# Nanobody mutations against a bacterial N-acetyltransferase domain-containing protein

The starting design is a 120-residue nanobody (VHH) that cannot be placed reliably on its target, a bacterial N-acetyltransferase domain-containing protein. All structures and binding outcomes here are predictions, with no experimental measurements behind them.

Target sequence: MSEHSVRHARWTRLTTDELYGIVRLRNRVFALEQRVTADDFDGRDREPDTEHWWFGADDDPVGYLRLVRPAPDEDHPAASEPPAWVIGRVATHPDHRGQGIAGRLVAGVLETHGHEPFVLHAQEYVAGLYERHGFVRFGAPYDEAGIRHVGMHRP

Starting design: QVQLQESGGGLVQAGGSLRLSCAASGSIFSLNTMGWYRQAPGKQRELLASIDSSGRTDYADSVKDRFTISRDNAKNTVYLQINSLKPEDTAVYYCNSHRVEFFESRKSYWGQGTQVTVSS

The predicted pose of the binder on its target:
């Protein structure tokens, strides 16, 4: 088991070492491993309410996720309250998978924000992780960058 | 912005067929995933079929052998061929268009719907 705890910060509270670690992990997972061609660094990392959540050493995290406020037209189930948060950029270092790190990150987020509604768009094969945390699927599966996804929400 | 207009609904006897059309306005139709949903009175909206920008399709198990989705990017139109109709298929049918921004944020657009009524 890791000796680290879940950490989080908004943009203005990140140290340069924490930021660099996050960038390295996101680049390793999305650009190098998954070969995603879309622009990962979309300007939203710096929004006032955006939260960066990580696990592992501050300068060398092995798990990460990002919380952003939804756009006004964010897709969610029609019969639900609009979400307060979007979970995205979920990454686990390849050498540390199978250790429950993403689940620990989600649990930490829900400890802090679990009274508010969430939406996310998961790769379908990992939807079970979110279901164990009270997320339910909405909409049909769809393909994005050749990988099957599903929308999920937690009211 | 994308605006969607469904057509092709109507009254049909059980065992019959209809072809639903959804005309999209807007400059980004070919980038979006298109979907067909239905909603019967008092029920939640149900996803039936989708077709992504690469042409890949997916179907709900309840309609997989009877419904076919297709798209014509030259006409900015998506179709749903609905065969072997049953009274249980009676619903308002909706077209949906969505675009995902880097696997995180999804924006979607809905048409106003077209009624399909299947008589026994």
């Amino acid at each position: 088991m890791s000796e680290h705890s879940v950490r989080h910060a908004r943009w203005t509270r990140l140290t340069t070492d924490e930021l660099y670690g996050i960038v390295r992990l996101r680049n390793r997972v999305f650009a190098l491993e998954q070969r995603v061609t879309a622009d990962d660094f979309d300007g939203r990392d710096r929004e006032p309410d955006t939260e960066h959540w990580w696990f592992g050493a501050d300068d060398d995290p092995v798990g990460y996720l990002r919380l952003v406020r939804p756009a006004p037209d964010e897709d969610h189930p029609a019969a639900s309250e609009p979400p307060a948060w979007v979970i995205g950029r979920v990454a686990t270092h390849p050498d540390h998978r199978g250790q429950g790190i993403a689940g620990r990150l989600v649990a930490g987020v829900l400890e802090t924000h679990g009274h508010e509604p969430f939406v996310l768009h998961a790769q379908e094969y990992v939807a079970g992780l979110y279901e164990r945390h009270g997320f339910v699927r909405f909409g049909a599966p769809y393909d994005e960058a050749g990988i099957r996804h599903v929308g999920m929400h937690r009211p | 912005q994308v605006q969607l207009q469904e057509s092709g609904g109507g009254l049909v006897q059980a065992g019959g067929s209809l072809r639903l059309s959804c005309a999209a306005s807007g400059s980004i139709f070919s980038l979006n995933t298109m979907g067909w949903y239905r909603q019967a009175p008092g029920k939640q909206r149900e996803l039936l079929a989708s077709i992504d920008s690469s042409g890949r399709t997916d179907y709900a198990d309840s309609v997989k052998d009877r419904f076919t989705i297709s798209r014509d990017n030259a006409k900015n139109t998506v179709y749903l061929q609905i065969n072997s109709l049953k009274p249980e298929d009676t619903a308002v049918y909706y077209c949906n268009s969505h675009r995902v921004e880097f696997f995180e944020s999804r924006k979607s657009y809905w048409g106003q719907g077209t009624q399909v009524t299947v008589s026994s």

Residues are numbered sequentially along each chain, not by an antibody scheme. Each variant is made from and compared with the reference, the best design so far, which is initially the starting design.

## 1. p.Phe102Tyr and p.Lys107Arg

In the p.Phe102Tyr, p.Lys107Arg variant, the predicted bond with the target is weaker than in the reference. Both mutations are conservative changes in the binder's CDR3 loop: one adds a hydroxyl to an aromatic ring, and the other keeps a positive charge. Neither design has a dependable pose, so contacts cannot explain the difference.

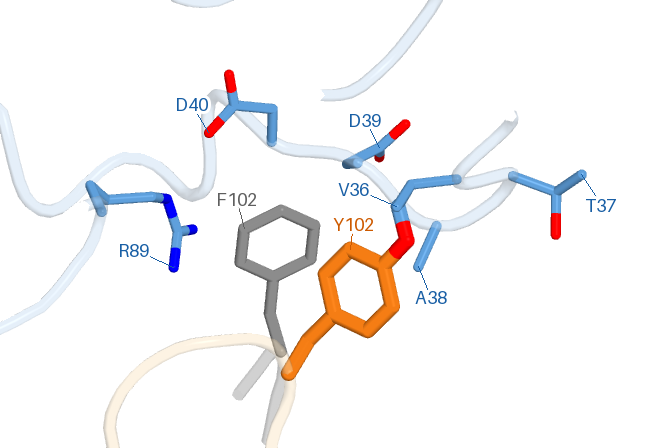
The p.Phe102Tyr site, with the old side chain gray, the new one orange, and target residues including Ala38, Asp40 and Arg89 blue. Only one of the repeated predictions is pictured each time, with dashes for its possible hydrogen bonds; the discussion ignores those that don't recur across predictions.

## 2. p.Phe102Trp and p.Arg106Leu

With p.Phe102Trp and p.Arg106Leu, the binder's modelled hold on the target is weaker. CDR3 gains a larger ring and trades a positive charge for a hydrophobic side chain. The greasier loop still finds no clear placement, and both mutations are dropped.

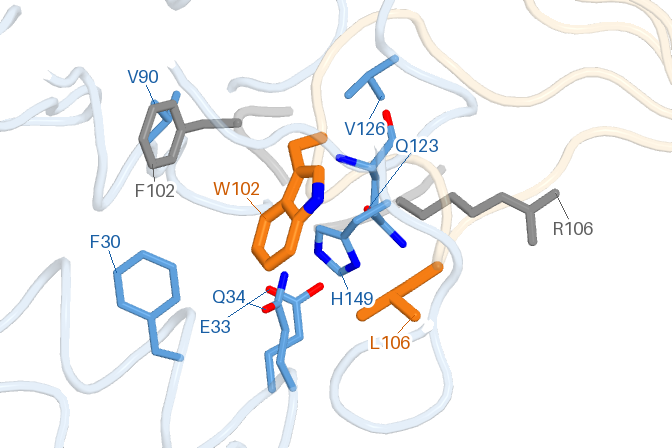
The p.Phe102Trp and p.Arg106Leu sites with target Phe30, Gln34 and His149, the old binder overlaid on the new pose.

## 3. p.Phe102Val and p.Ser105Val

As a result of p.Phe102Val and p.Ser105Val, predicted affinity decreases. Small, branched hydrophobic side chains replace a ring and a hydroxyl in CDR3. The pose remains too uncertain to assign a cause, and the reference stays.

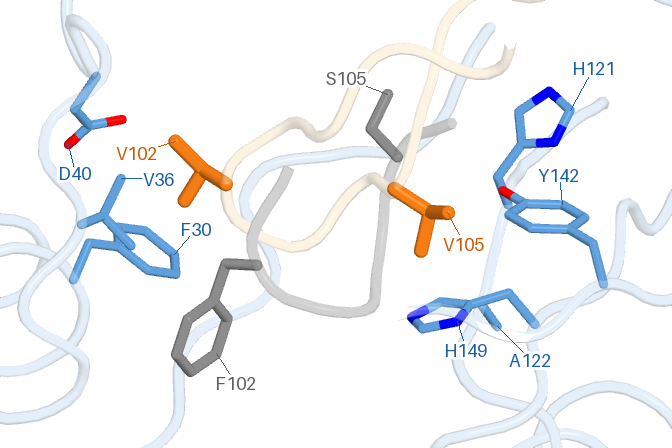
The p.Phe102Val and p.Ser105Val sites with target Phe30, His121 and Tyr142, the old binder overlaid on the new pose.

## 4. p.Arg56Pro and p.Phe102Leu

The p.Arg56Pro, p.Phe102Leu variant is predicted to bind more weakly than the reference. Proline removes a charge from CDR2 and restricts its backbone, while leucine keeps binder position 102 hydrophobic. There is again no trustworthy interface to interpret, and neither mutation is kept.

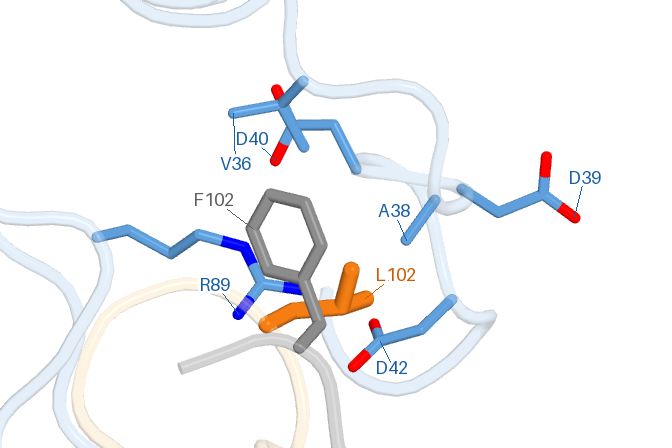
The p.Phe102Leu site with target Val36, Asp40 and Arg89.

## 5. p.Phe102Pro and p.Ser108Gly

In the p.Phe102Pro, p.Ser108Gly variant, the binder's computed hold is weaker. Proline stiffens one part of CDR3 and glycine loosens another, without settling the binder on the target. The starting design remains the reference.

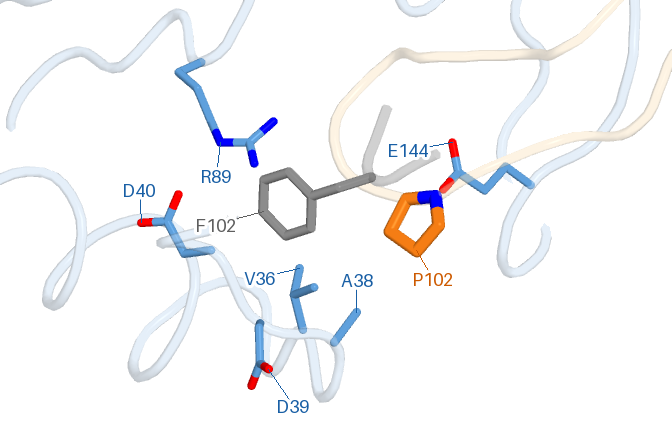
The p.Phe102Pro site with target Asp40, Arg89 and Glu144.

## 6. p.Phe102Arg and p.Phe103Ser

With p.Phe102Arg and p.Phe103Ser, predicted affinity increases greatly. Replacing the adjacent CDR3 phenylalanines gives the binder a well-defined pose. Its Arg102 forms a salt bridge with Asp40 in a target loop, rests against target Ala38 and Arg89, and makes a backbone hydrogen bond with Arg89 despite their like charges. Binder Ser103 makes a backbone hydrogen bond with target Arg44.

The salt bridge plausibly supplies an anchor that the uncharged residues tried at 102 cannot, though removing the ring at 103 may matter too. Both mutations carry forward in the new reference.

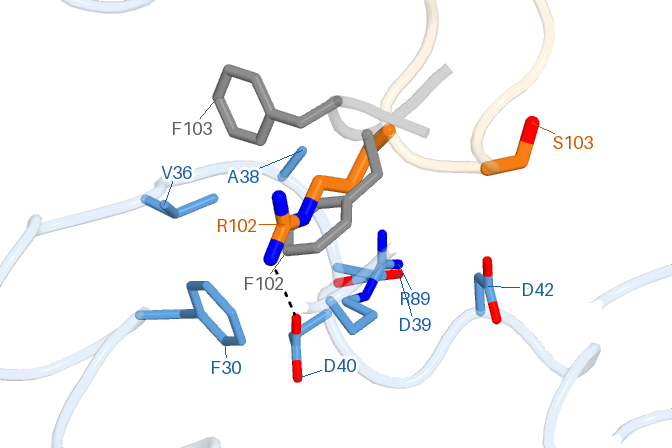
The p.Phe102Arg and p.Phe103Ser sites with target Ala38, Asp40, Asp42 and Arg89.

## 7. p.Glu104Ser and p.Lys107Arg

In the p.Glu104Ser, p.Lys107Arg variant, the predicted bond is far weaker than in the reference. Binder Glu104 lies against target Gly88 and pairs with Arg89, whereas serine only grazes them. At binder position 107, arginine keeps lysine's salt bridge to target Asp73.

The pose also shifts, moving the binder's Leu47 from target Ala140 to Tyr142. The lost charge pair at 104 is a likely cause, but it is not tested alone. The reference stands.

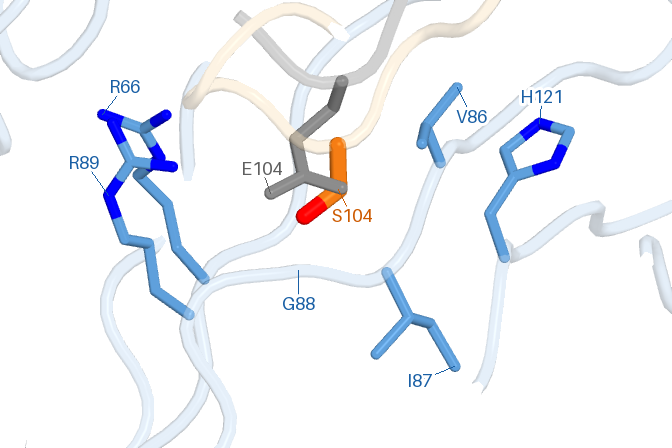
The p.Glu104Ser site with target Arg66, Gly88 and Arg89.

## 8. p.Ser50Trp and p.Asp58Tyr

With p.Ser50Trp and p.Asp58Tyr, the binder's expected hold is much weaker. In the reference's CDR2, Ser50 just brushes target Ala140 and Pro141, and Asp58 forms a salt bridge with target Arg148. The variant has no reliable placement, perhaps because the rings crowd this edge of the interface while the charge pair disappears. It is discarded.

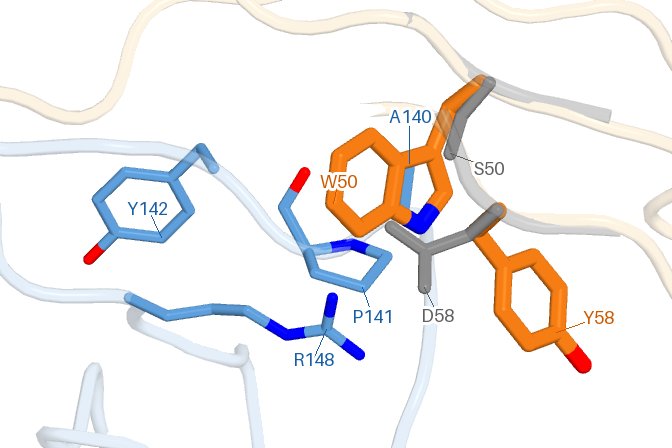
The p.Ser50Trp and p.Asp58Tyr sites overlaid on the reference pose, with target Ala140, Pro141 and Arg148.

## 9. p.Arg56Tyr, p.Ser103Phe and p.Ser108Arg

As a result of p.Arg56Tyr, p.Ser103Phe and p.Ser108Arg, computed affinity falls sharply. In the reference, binder Arg56 sits against the like-charged target Arg148, while binder Ser103 and Ser108 hydrogen-bond with target Arg44 and Asp75, respectively. Tyrosine should relieve the repulsion, yet the pose becomes uncertain. Bulk at the two serine sites may be responsible, and none of the mutations is kept.

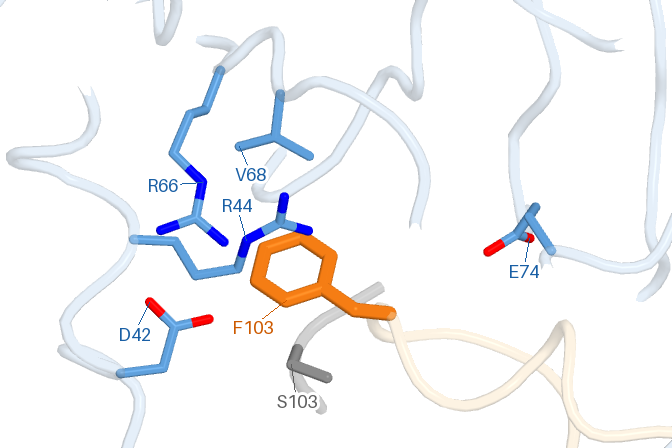
The p.Ser103Phe site overlaid on the reference pose, with target Asp42, Arg44 and Arg66.

## 10. p.Ser103Ile and p.Ser108Lys

The p.Ser103Ile, p.Ser108Lys variant is predicted to bind far more weakly than the reference. The same serines are replaced, and the pose supporting their bonds to target Arg44 and Asp75 is again no longer clear. Lysine might seem a natural partner for Asp75, but size could matter more than charge at either site. The reference is unchanged.

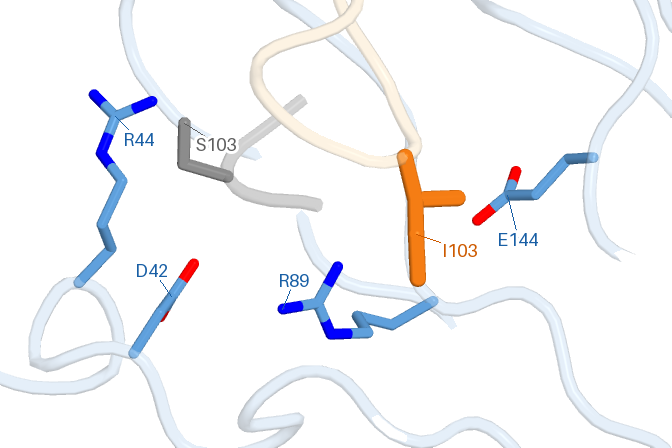
The p.Ser103Ile site overlaid on the reference pose, with target Asp42, Arg44 and Glu144.

## 11. p.Arg106Lys and p.Ser108Thr

In the p.Arg106Lys, p.Ser108Thr variant, the binder's modelled hold is much weaker. Its Lys106 keeps the salt bridge to target Asp75, but loses arginine's main-chain hydrogen bond with that residue and its packing against target Phe138. Binder Thr108 retains serine's contacts with Asp75. Arginine's broad, flat tip may fit better, although these modest changes only partly explain so large a drop. Neither mutation carries forward.

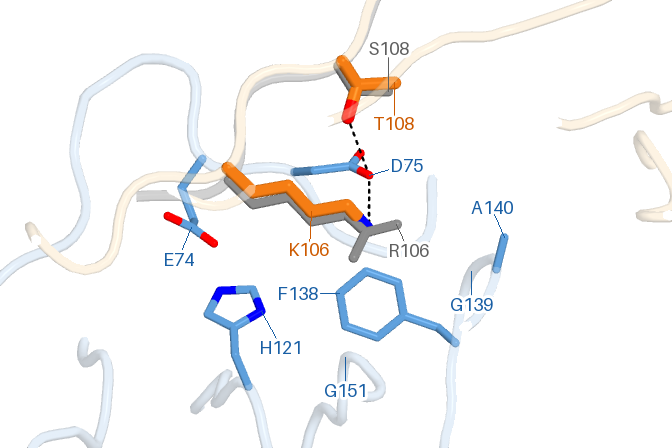
The p.Arg106Lys and p.Ser108Thr sites with target Asp75, His121 and Phe138.

## 12. p.His98Phe and p.Ser103Thr

As a result of p.His98Phe and p.Ser103Thr, predicted affinity increases. In CDR3, Phe98 keeps histidine's contact with target Ala140 and also reaches Tyr142. Binder Thr103 preserves the backbone hydrogen bond to target Arg44 and adds packing against Asp42 and Arg44. Meanwhile, binder Asp52 loses contact with target Tyr142 and is no longer near the like-charged Asp143.

Better nonpolar packing and less repulsion could both contribute, so neither mutation takes sole credit. This variant becomes the reference.

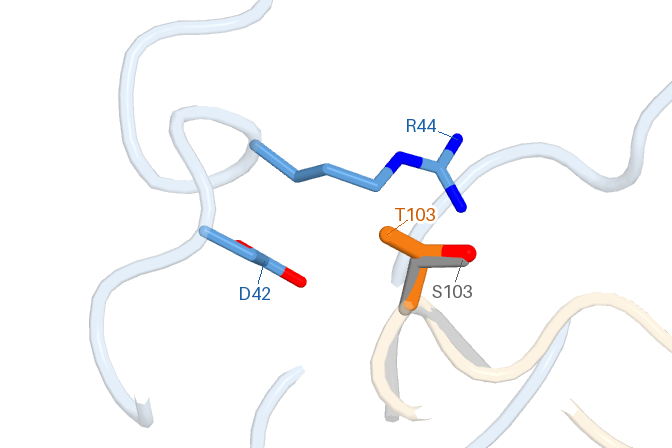
The p.Ser103Thr site with target Asp42 and Arg44.

## 13. p.Thr103Ser and p.Ser108Asp

In the p.Thr103Ser, p.Ser108Asp variant, the computed bond is far weaker than in the reference. Binder residue 103 leaves target Asp42 and Arg44 to hydrogen-bond with Glu144 and His149. Binder Asp108 loses serine's hydrogen bond to target Asp75 and scarcely reaches it.

The binder also loses Lys107's salt bridge to target Asp73 and Glu104's hydrogen bond to the backbone of target Arg89. An added negative charge beside the target's acidic loop may unsettle CDR3. The reference stays.

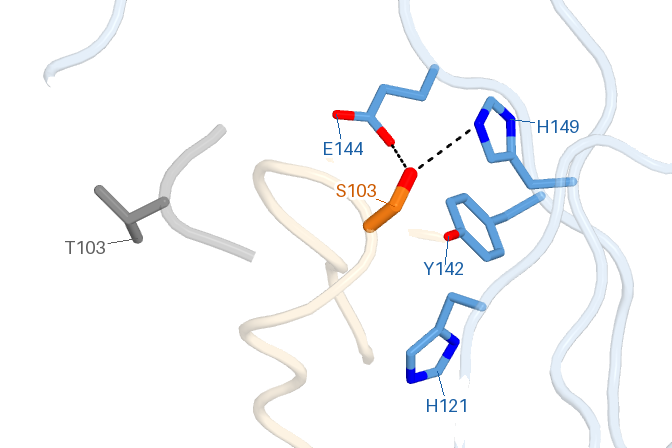
The p.Thr103Ser site with target Glu144 and His149, the old binder overlaid on the new pose.

## 14. p.Thr33Phe, p.Arg102Gln and p.Arg106Met

With p.Thr33Phe, p.Arg102Gln and p.Arg106Met, the binder's predicted hold is much weaker. Neutral side chains cannot reproduce the arginines' salt bridges to target Asp40 and Asp75. In CDR1, a ring replaces a threonine that only skims target Ala140 to Tyr142. No dependable pose remains, plausibly through lost charge pairing, crowding or both, and the variant is dropped.

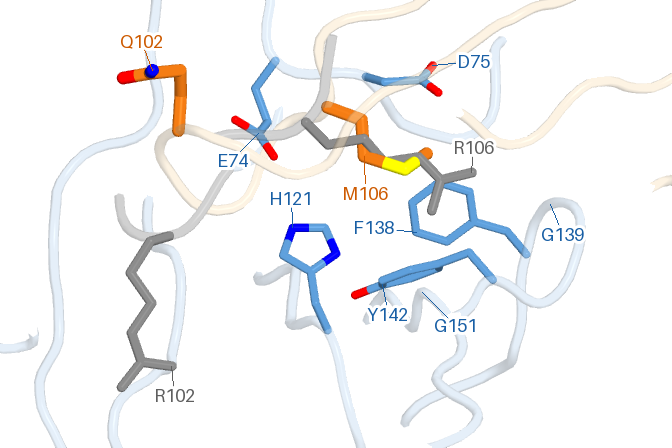
The p.Arg102Gln and p.Arg106Met sites overlaid on the reference pose, with target Asp75, His121 and Phe138.

## 15. p.Ser50Ala, p.Phe98Tyr and p.Val100Ile

Following p.Ser50Ala, p.Phe98Tyr and p.Val100Ile, expected affinity decreases steeply. In the reference, binder Ser50 lightly touches target Ala140 and Pro141, Phe98 meets target Ala140 and Tyr142, and Val100 meets target His121 and Tyr142. The variant cannot be placed with confidence. This patch may lack room for an extra hydroxyl or methyl group, though the change at 50 could also contribute. The reference is retained.

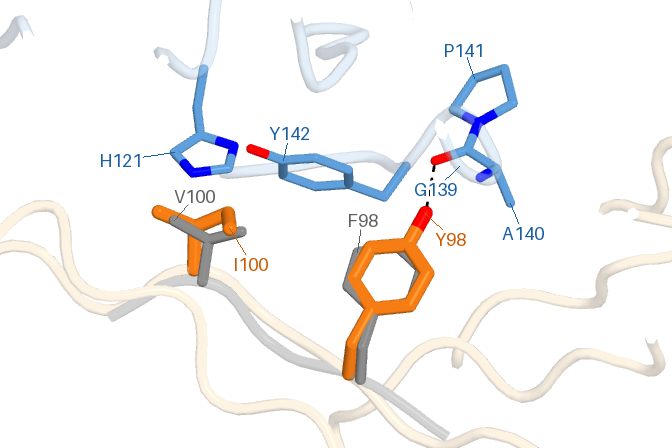
The p.Phe98Tyr and p.Val100Ile sites with target His121, Ala140 and Tyr142.

## 16. p.Arg56Lys and p.Asp58Thr

In the p.Arg56Lys, p.Asp58Thr variant, the modelled bond is far weaker than in the reference. Binder Thr58 still touches target Pro141 but loses the salt bridge to Arg148. Binder Lys56 stays near that arginine without packing against it. CDR2 thus appears to keep the repulsion while losing the attraction, and neither mutation is kept.

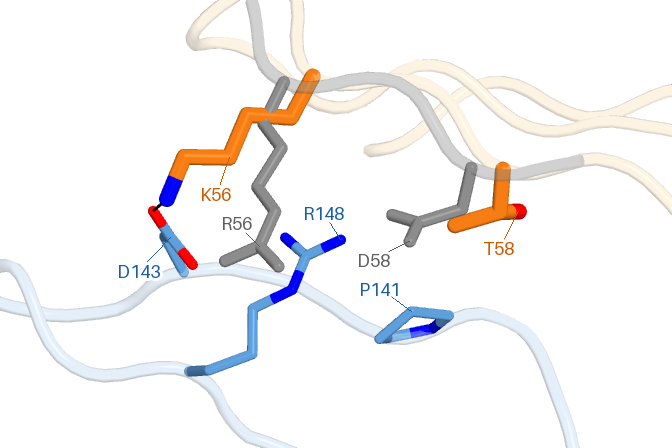
The p.Asp58Thr and p.Arg56Lys sites with target Pro141, Asp143 and Arg148.

## 17. p.Thr103Ser, p.Ser105Tyr and p.Ser108Asp

With p.Thr103Ser, p.Ser105Tyr and p.Ser108Asp, the binder's predicted hold is stronger. Where its Ser105 hardly reaches the target, Tyr105 lies across target Ala71, Asp73 and Glu74 and hydrogen-bonds to Asp73. Binder Ser103 trades target Asp42 and Arg44 for a hydrogen bond to Glu144, and binder Asp108 makes a backbone hydrogen bond with target Asp75 despite their like charges. Binder Arg106 loses its salt bridge to Asp75 but gains contact with target Pro77.

Only Tyr105 separates this design from variant 13, so it accounts for the turnaround, probably by securing CDR3 against the acidic loop. All three mutations are kept.

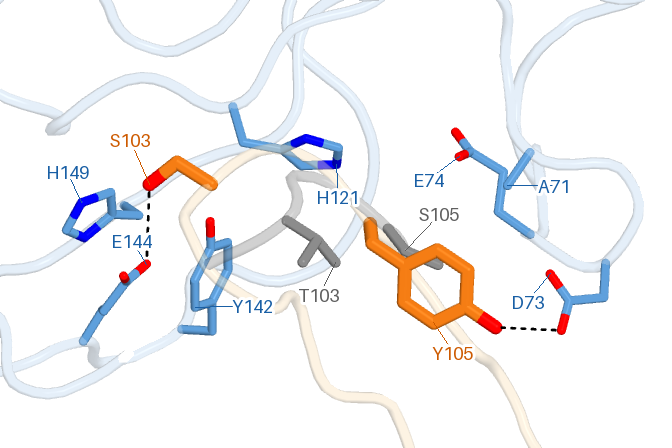
The p.Thr103Ser and p.Ser105Tyr sites with target Ala71, Asp73, Glu74 and Glu144, the old binder overlaid on the new pose.

## The final design and what the target wants

Variant 17 is the best design overall, with a confidently modelled interface and far stronger predicted binding than the start. It carries p.His98Phe, p.Phe102Arg, p.Phe103Ser, p.Ser105Tyr and p.Ser108Asp.

Final sequence: QVQLQESGGGLVQAGGSLRLSCAASGSIFSLNTMGWYRQAPGKQRELLASIDSSGRTDYADSVKDRFTISRDNAKNTVYLQINSLKPEDTAVYYCNSFRVERSEYRKDYWGQGTQVTVSS

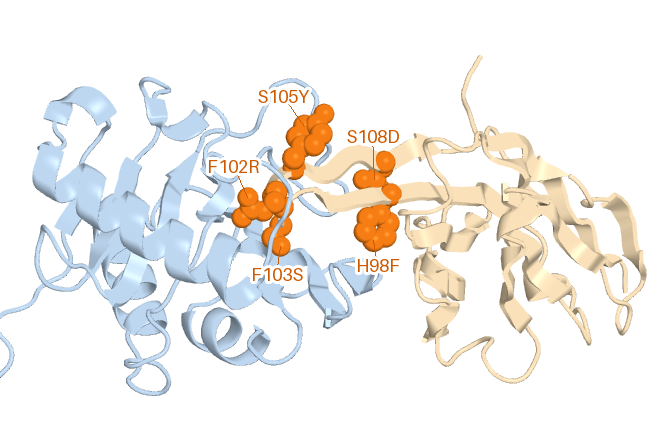
The final complex, with the target pale blue, the binder pale orange and side chains that differ from the start as orange spheres.

The predictions favor an interface carried by CDR3, with charges matched site by site. Binder Arg102 pairs with target Asp40, Glu104 with target Arg66 and Arg89, and Lys107 with target Asp75, while Asp58 in CDR2 pairs with target Arg148. They also favor Tyr105 and Arg106 along the target's acidic loop, nonpolar Phe98 and Val100 against target Tyr142, and a small hydroxyl-bearing residue at binder position 103.

The predictions argue against neutralizing binder positions 58, 102, 104 or 106, or adding large side chains at 33, 50, 103 or 108, although these warnings all come from combined mutations. Binder Asp108 fares well only alongside Tyr105, and even conservative swaps at 98, 100 and 106 appear in variants with much weaker predicted binding.